A binder for this phage tail assembly protein from Streptomycetaceae faces a mixed chemical problem. The site is largely helical, with leucine, phenylalanine and methionine side chains lying among charged and polar ones, so covering the greasy surface means also accommodating groups that would otherwise be satisfied by water. All structures and binding effects described here come from computer models, and none is an experimental result.

The target sequence is: MAKLNVADLRSEAATRYAALELETEDGRTIVLRNLLRLDDAARKTAQALLGAFAKKASGKGGKGKESTDDLAELDAQERAITDFLLLVADDTEALRDLLADFDLALKMALVEHWTEATQPGEAQRSAS

The starting design, a 72-residue minibinder that presents two helices to the site, is: MSKEELRRLIRAAYRWADALDEYIDELARILEEDGGSDVDPETVKEIIEILEFLKDVISNMIKRVEERARRQ

Predicted structure:
Amino acid sequence: MAKLNVADLRSEAATRYAALELETEDGRTIVLRNLLRLDDAARKTAQALLGAFAKKASGKGGKGKESTDDLAELDAQERAITDFLLLVADDTEALRDLLADFDLALKMALVEHWTEATQPGEAQRSAS
Amino acid sequence: MSKEELRRLIRAAYRWADALDEYIDELARILEEDGGSDVDPETVKEIIEILEFLKDVISNMIKRVEERARRQ
């Protein structure tokens, strides 16, 4: 019979399933989860969200659009980034409040840090 | 939006795309090395697809920002 120690399980999660922890200015912590920690329904929601955006953007444009179409497209991309961050967050409302003051550049910096923090390369190197 | 702001967005987008490429490469290595003892291969494939969609968001954003910068 095999036994699983909860501390060992937590150590395995910390090594491969790392998350990004955001500390807000008022001292709260928001966790942006690793994709491996999402349940199957949440991952499918992410696929649907981002897939719909990718399909819409891949050359399916409206007819005869003005220069404001570029700004509308950037807003849609910002919304896709925001919706994705909200999906991976443990506290959606706290994150929504935080992101309300973020411009696109800051949202991109956040998602870049999330990407770097959750990739499995750190776990591979330490497992050598 | 100024040309300087557009250029900063483009540089940030390229940094994020590079990070996503590294993420996908690491996951692909996991699929090649392991038959799935540590992580479910189907879950890894789903995650790769999600990251590929994020790259599509970046690619479209770079395209729009670059086109706008050229018109200015």
């Amino acid at each position: 019979m095999a036994k699983l120690n909860v501390a060992d399980l937590r150590s395995e999660a910390a090594t491969r399933y790392a998350a990004l922890e955001l500390e807000t200015e008022d001292g709260r912590t928001i966790v942006l989860r690793n994709l491996l920690r999402l349940d199957d329904a949440a991952r499918k929601t992410a696929q649907a969200l981002l897939g719909a955006f990718a399909k819409k953007a891949s050359g399916k444009g409206g007819k005869g659009k003005e220069s404001t179409d570029d700004l509308a497209e950037l807003d849609a991309q910002e919304r896709a980034i925001t919706d994705f961050l909200l999906l991976v967050a443990d506290d959606t409302e706290a994150l929504r409040d935080l992101l309300a003051d973020f411009d696109l550049a800051l949202k991109m910096a956040l998602v870049e840090h999330w990407t770097e923090a959750t990739q499995p390369g750190e776990a591979q190197r330490s497992a050598s | 939006m100024s040309k300087e702001e557009l250029r900063r967005l483009i540089r940030a987008a390229y940094r994020w795309a590079d990070a996503l490429d590294e993420y996908i490469d690491e996951l692909a290595r996991i699929l090649e090395e392991d038959g799935g003892s540590d992580v479910d291969p189907e879950t890894v494939k789903e995650i790769i697809e999600i990251l590929e969609f994020l790259k599509d968001v970046i690619s479209n954003m770079i395209k729009r920002v670059e086109e706008r910068a050229r018109r200015q």

Every edit is to the binder. Each variant is built on and compared with the reference, the best design up to that point.

What happens with N60D, in the binder's second helix? The predicted effect is positive. Asn60 rests against target Ala57 and Gln77, with a backbone hydrogen bond to the latter. Asp60 hydrogen-bonds to Gln77 through its side chain and adds packing on target Phe53. A carboxylate is a good acceptor for a glutamine amide, which may explain the gain. This variant becomes the reference.

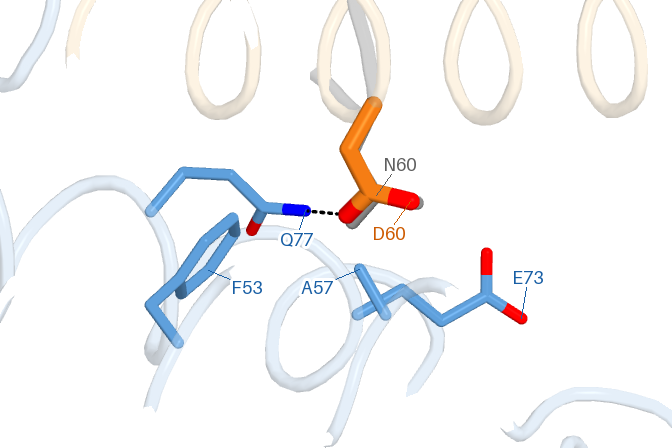
N60D near target Phe53, Ala57, Glu73 and Gln77, with the old side chain in gray, the new one in orange and target residues in blue. Here and below, any dashes link polar atoms that lie close in one sampled model; the discussion ignores those that don't recur across predictions.

How do A12N, M61Q and E67R fare together? The modelled interface deteriorates sharply. Asn12, like the alanine before it, only grazes the target. Gln61 keeps methionine's contacts with target Gln77 and Met108 but loses Leu104, while Arg67 gains a salt bridge to target Asp70. Binder Leu9 and Val65 also give up packing. Lost nonpolar contact may outweigh the new ion pair, but no single edit can be blamed.

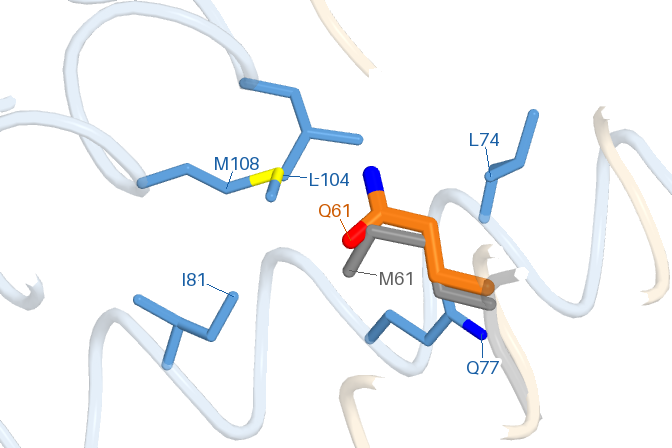
M61Q beside target Leu74, Gln77, Leu104 and Met108.

What if M61Q comes with F53L and R64T instead? This set is predicted to boost binding. Leu53 keeps most of the phenylalanine's packing, on target Gln47, Leu50 and Gly51, and Gln61 again lacks the Leu104 contact. Where Arg64 only leaned on target Glu73, Thr64 hydrogen-bonds to Glu73 and Gln77 and packs against Asp70 and Leu74. A small side chain with both hydroxyl and methyl plausibly suits this mixed patch, though the credit is shared. All three edits carry forward.

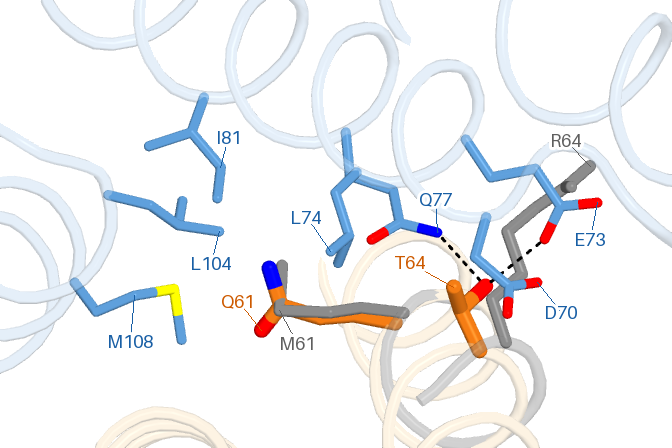
R64T and M61Q with target Asp70, Glu73, Leu74, Gln77 and Met108.

What does L9T do in the first helix? It is predicted to diminish binding. Leu9 packs on target Leu104 and Ala105, whereas Thr9 merely brushes Met108. Threonine is probably too short and polar to cover this hydrophobic spot, and leucine stays.

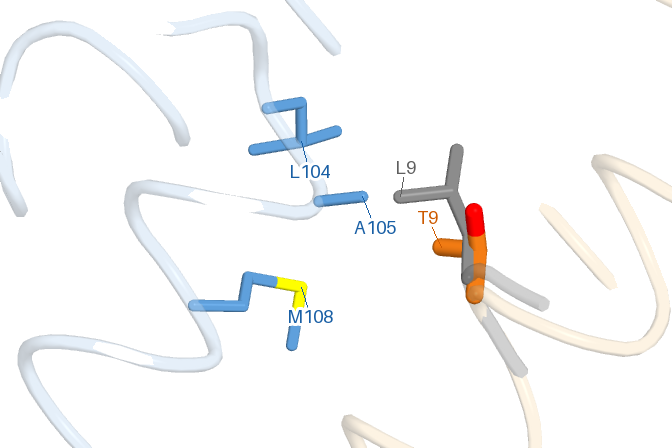
L9T facing target Leu104, Ala105 and Met108.

And A12N on its own? The predicted effect is negative. Asn12 presses on target Met108, which alanine scarcely reached, but binder Trp16 loses its contact with that methionine and binder Val57 loses target Ile81. The larger, polar side chain may disturb better packing nearby.

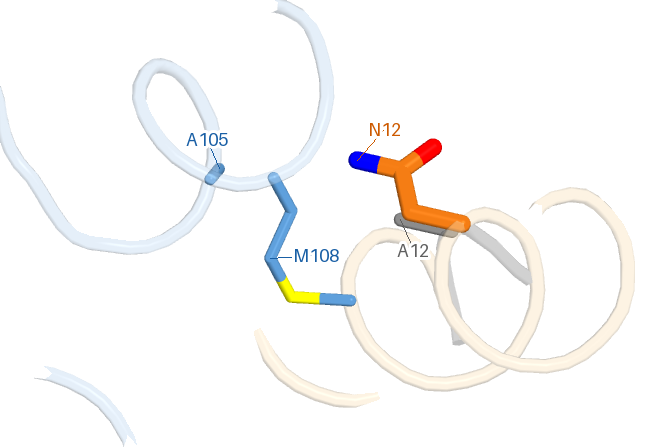
A12N next to target Ala105 and Met108.

What comes of Y23Q, I47W and Q61G? The modelled interface deteriorates badly. Tyr23 lies across target Thr115, Thr118, Gln119 and Pro120; Gln23 still hydrogen-bonds there but no longer packs on Thr118 or Pro120. Trp47 reaches beyond isoleucine's patch around target Leu35 and Arg43 to Phe84, which binder Ile50 now loses. Gly61 sheds glutamine's packing on target Gln77 and Met108, and glycine tends to destabilize helices. Any of these could contribute.

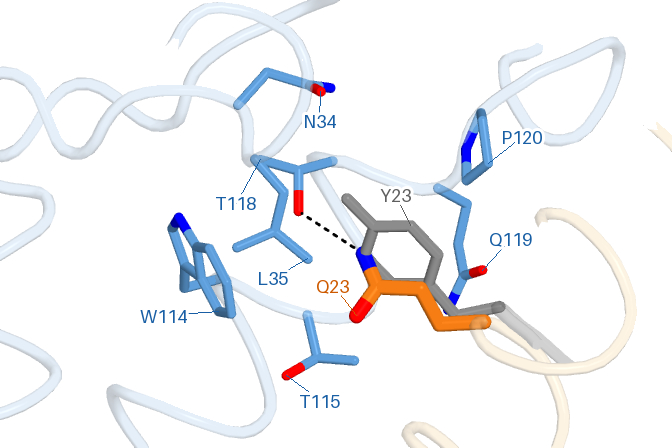
Y23Q among target Thr115, Thr118, Gln119 and Pro120.

How does Y23Q behave alongside E26Q and I50N? The predicted effect is strongly negative, and the model cannot place the binder reliably. In the reference, Tyr23 and Glu26 both meet target Pro120, while Ile50 sits against target Arg43, Ala46, Gln47 and Phe84. Changing both regions may remove too much support, but there are no trustworthy new contacts to read.

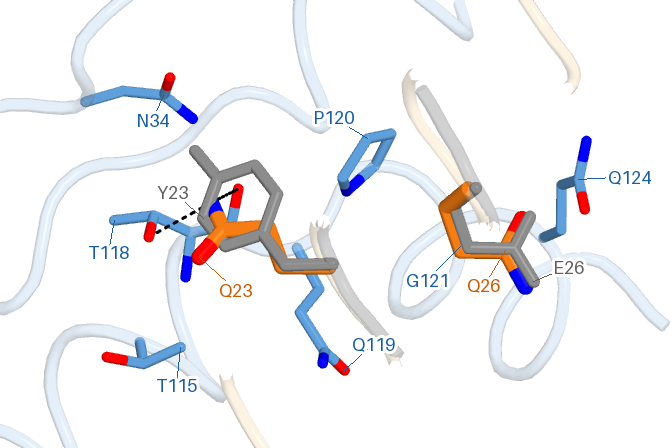
Y23Q and E26Q with target Thr118, Gln119, Pro120 and Gly121.

What about A12N, Y23Q and D56F? Together they are predicted to diminish binding. Phe56 covers target Phe53, Ala54 and Ala57, where aspartate hardly made contact, and Asn12 only skims target Glu112. Gln23 forms hydrogen bonds to target Thr115 and Thr118, but it leaves Pro120, as do binder Leu27 and Ile30. The added ring apparently cannot make up for losses elsewhere.

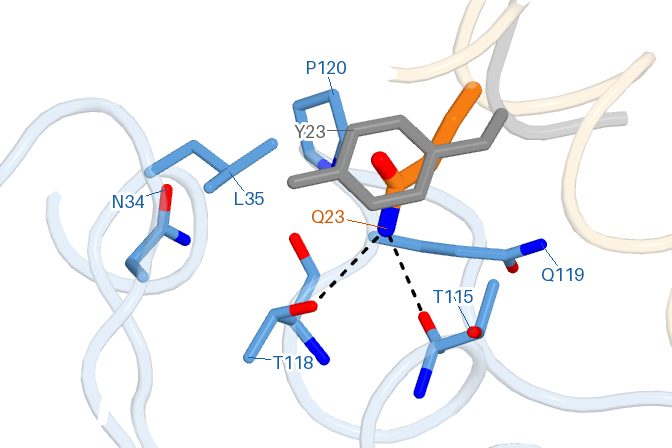
Y23Q near target Thr115, Thr118, Gln119 and Pro120.

What is the effect of G35D, in the binder's connecting loop? The modelled interface is essentially unchanged. Neither glycine nor aspartate makes lasting contact with the target, which probably explains the indifference. The reference keeps Gly35.

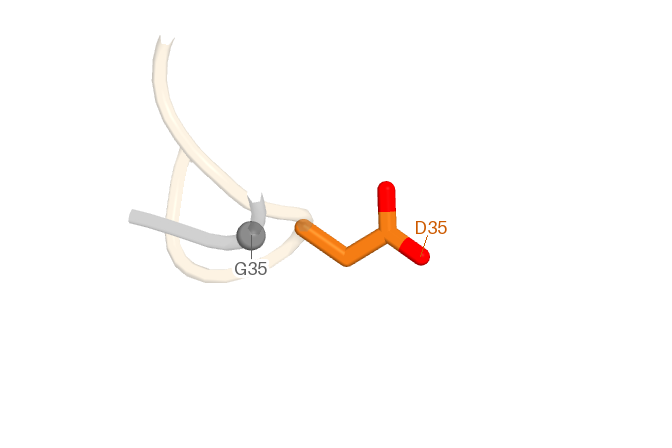
G35D, with no target residue close enough to be drawn.

What does I50N do alone? It is predicted to diminish binding greatly. Isoleucine's packing on target Arg43, Ala46, Gln47 and Phe84 shrinks to a glancing touch on Gln47. The binder shifts, and its Glu46 loses a salt bridge to target Arg43. Ile50 looks like a hydrophobic anchor that a polar amide of similar size cannot replace.

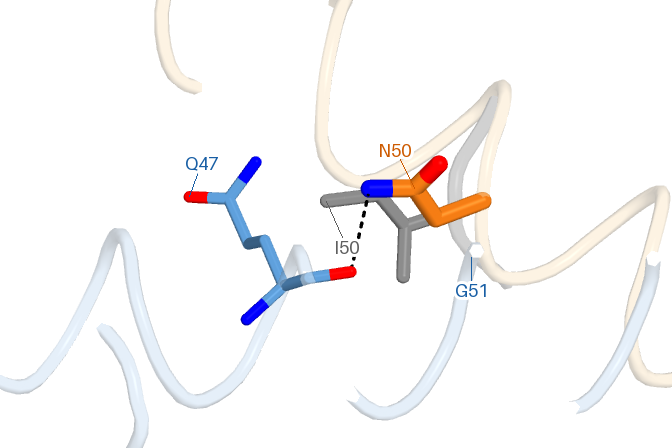
I50N near target Gln47 and Gly51, with the old binder laid onto the new pose.

How does G35D fare with E52Q and V57T? The predicted effect is markedly negative. Binder positions 35 and 52 stay clear of the target before and after. Val57 packs on target Phe53, Gln77 and Ile81, but Thr57 retains only Phe53, and binder Asp60 loses its backbone hydrogen bond to Gln77. Trading a packed methyl for a hydroxyl is the likeliest cause, although V57T is not tested alone.

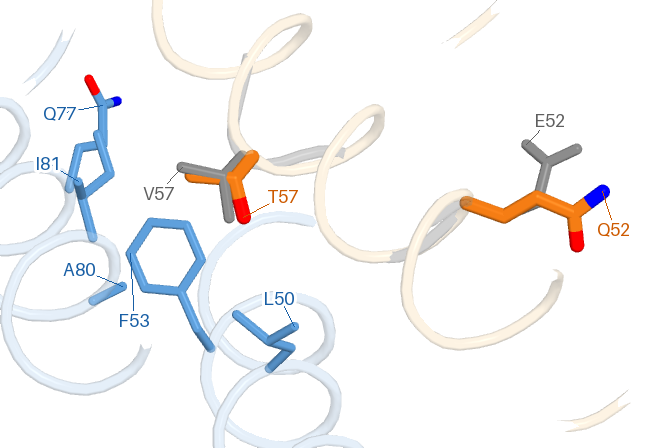
V57T and E52Q with target Leu50, Phe53, Gln77 and Ile81.

And V57T with A12N and D56F? The modelled interface deteriorates. Asn12 finds a hydrogen bond to the backbone of target Ala105, and Phe56 again spreads over target Phe53, Ala54 and Ala57. Yet Thr57 once more holds only Phe53, and binder Asp60 approaches the like-charged target Glu73, which loses its hydrogen bond with binder Thr64. The new contacts seem not to repay these costs.

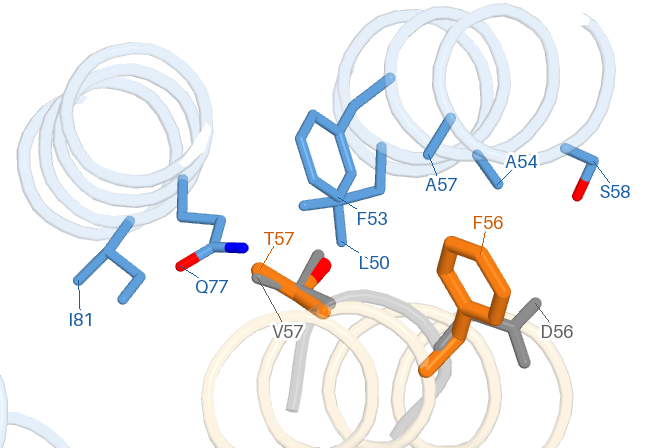
V57T and D56F with target Phe53, Ala54, Ala57, Gln77 and Ile81.

What follows from A13S, I47A and E67R? The modelled interface improves. Ser13, like alanine, barely reaches target Met108. Ala47 keeps target Leu35 but releases Leu36 and Arg43, and Arg67 forms salt bridges with target Asp70 and Glu73, where glutamate had no stable partner. Meanwhile binder Tyr23 gains target Trp114, and binder Ile30 and Val39 gain target Tyr17. A smaller residue at 47 may let the binder settle closer, though no edit is isolated. This variant is the new reference.

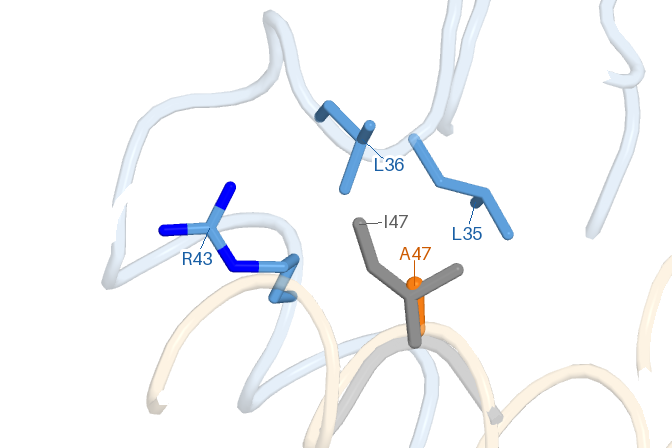
I47A beside target Leu35, Leu36 and Arg43.

What does R67Q then change? The predicted effect is neutral. Gln67 gives up arginine's salt bridges and its packing on target Glu66, and forms nothing steady in their place. These ion pairs evidently add little, perhaps because water competes for them, so they are unlikely to explain the preceding gain. Arg67 is retained.

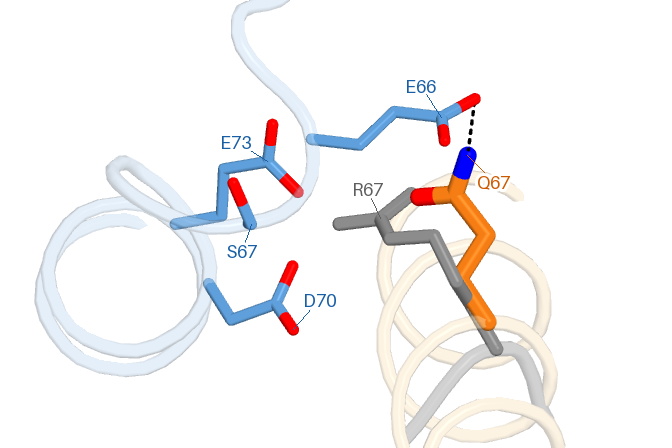
R67Q near target Glu66, Asp70 and Glu73.

How do Y23M, E26D and V57E perform? They are predicted to diminish binding severely. Met23 loses tyrosine's hydrogen bonds to target Thr118 and its packing on Trp114 and Pro120. Asp26 keeps target Pro120 and adds a hydrogen bond to Gln119. Glu57 sits only loosely by target Phe53, Gln77 and Ala80, where valine packed. Both the missing phenol and a charge in a largely nonpolar spot are plausible liabilities.

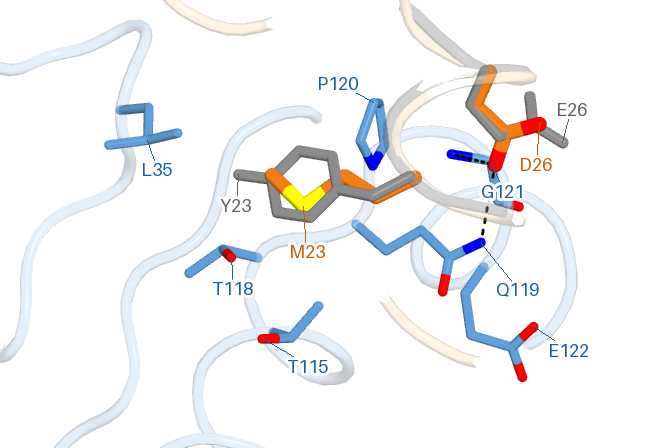
Y23M and E26D with target Thr118, Gln119 and Pro120.

What results from A47G, I50N and I58D? The predicted effect is heavily negative, with no dependable binding arrangement emerging. In the reference, Ala47 touches target Leu35, Ile50 spans Leu35 to Phe84, and Ile58 meets target Met108. Each edit strips away nonpolar surface, and the earlier result for I50N suggests it could suffice alone.

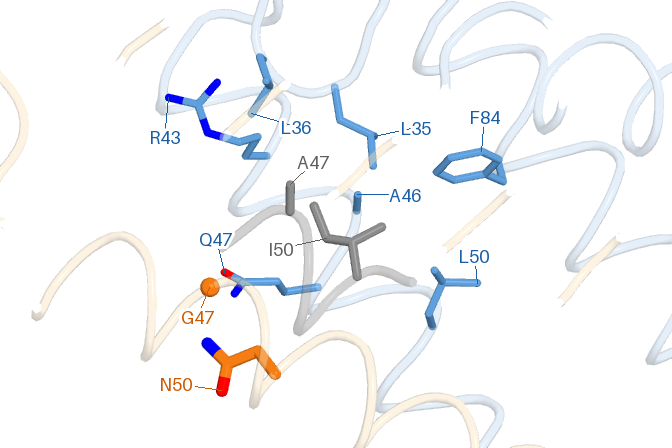
I50N and A47G near target Leu35, Arg43 and Phe84, with the variant laid onto the earlier design's pose.

What about Y23N, E26I and L54F? The modelled interface deteriorates. Ile26 adds target Gln119 to its Pro120 contact, and Phe54 adds target Val111 to leucine's Leu50 and Phe84. Asn23, however, keeps only Gln119 packing and a hydrogen bond to the backbone of target Thr115. The lost ring may cost more than the other edits supply.

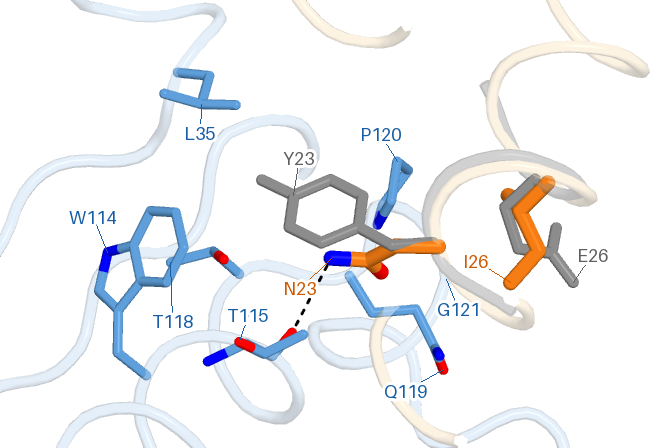
Y23N and E26I with target Trp114, Thr115, Gln119 and Pro120.

How do A12S, D38N and L51V turn out? Predicted binding stays about level. Ser12 and Val51 loosen the packing their predecessors made on target Met108 and Leu35, respectively, and Asn38, like aspartate, just brushes target Tyr17. Binder Ala19 and Leu20 also lose target Thr115. The contacts do not explain why these losses cost so little, and the reference stands.

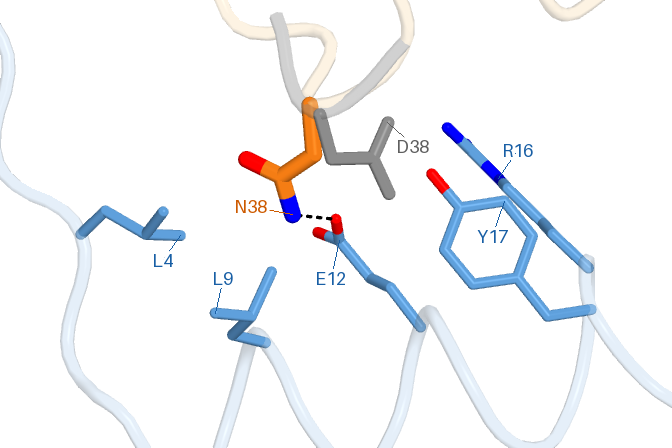
D38N near target Arg16 and Tyr17.

The best design overall carries A13S, I47A, F53L, N60D, M61Q, R64T and E67R. Its interface is modelled with confidence, and its predicted binding is far better than that of the starting design.

Its sequence is: MSKEELRRLIRASYRWADALDEYIDELARILEEDGGSDVDPETVKEAIEILELLKDVISDQIKTVERRARRQ

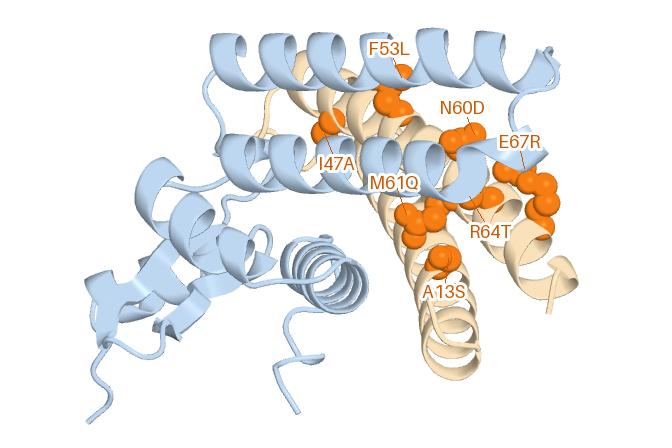
The whole final complex, with the target pale blue, the binder pale orange and side chains that differ from the start as orange spheres.

For this target, the predictions favor hydrophobic side chains at the binder's main packing positions: Ile50 against target Phe84, Leu9 against target Leu104 and, on less direct evidence, Val57 against target Phe53. They also favor Tyr23, whose ring and hydroxyl engage the target from Trp114 to Pro120; every variant replacing it fares worse, though always with other edits present. Binder Trp16 and Leu54 pack broadly too, but their importance is not tested separately.

Around target Glu73 and Gln77, the models prefer short hydrogen-bonding side chains, namely Asp60 and probably Thr64. Alanine is sufficient at binder position 47, while the charge at 67 appears optional and loop position 35 tolerates aspartate. What the predictions argue against is asparagine at 12, polar or charged residues at 9, 50 and 57, and giving up the aromatic ring at 23, even when new hydrogen bonds appear in exchange.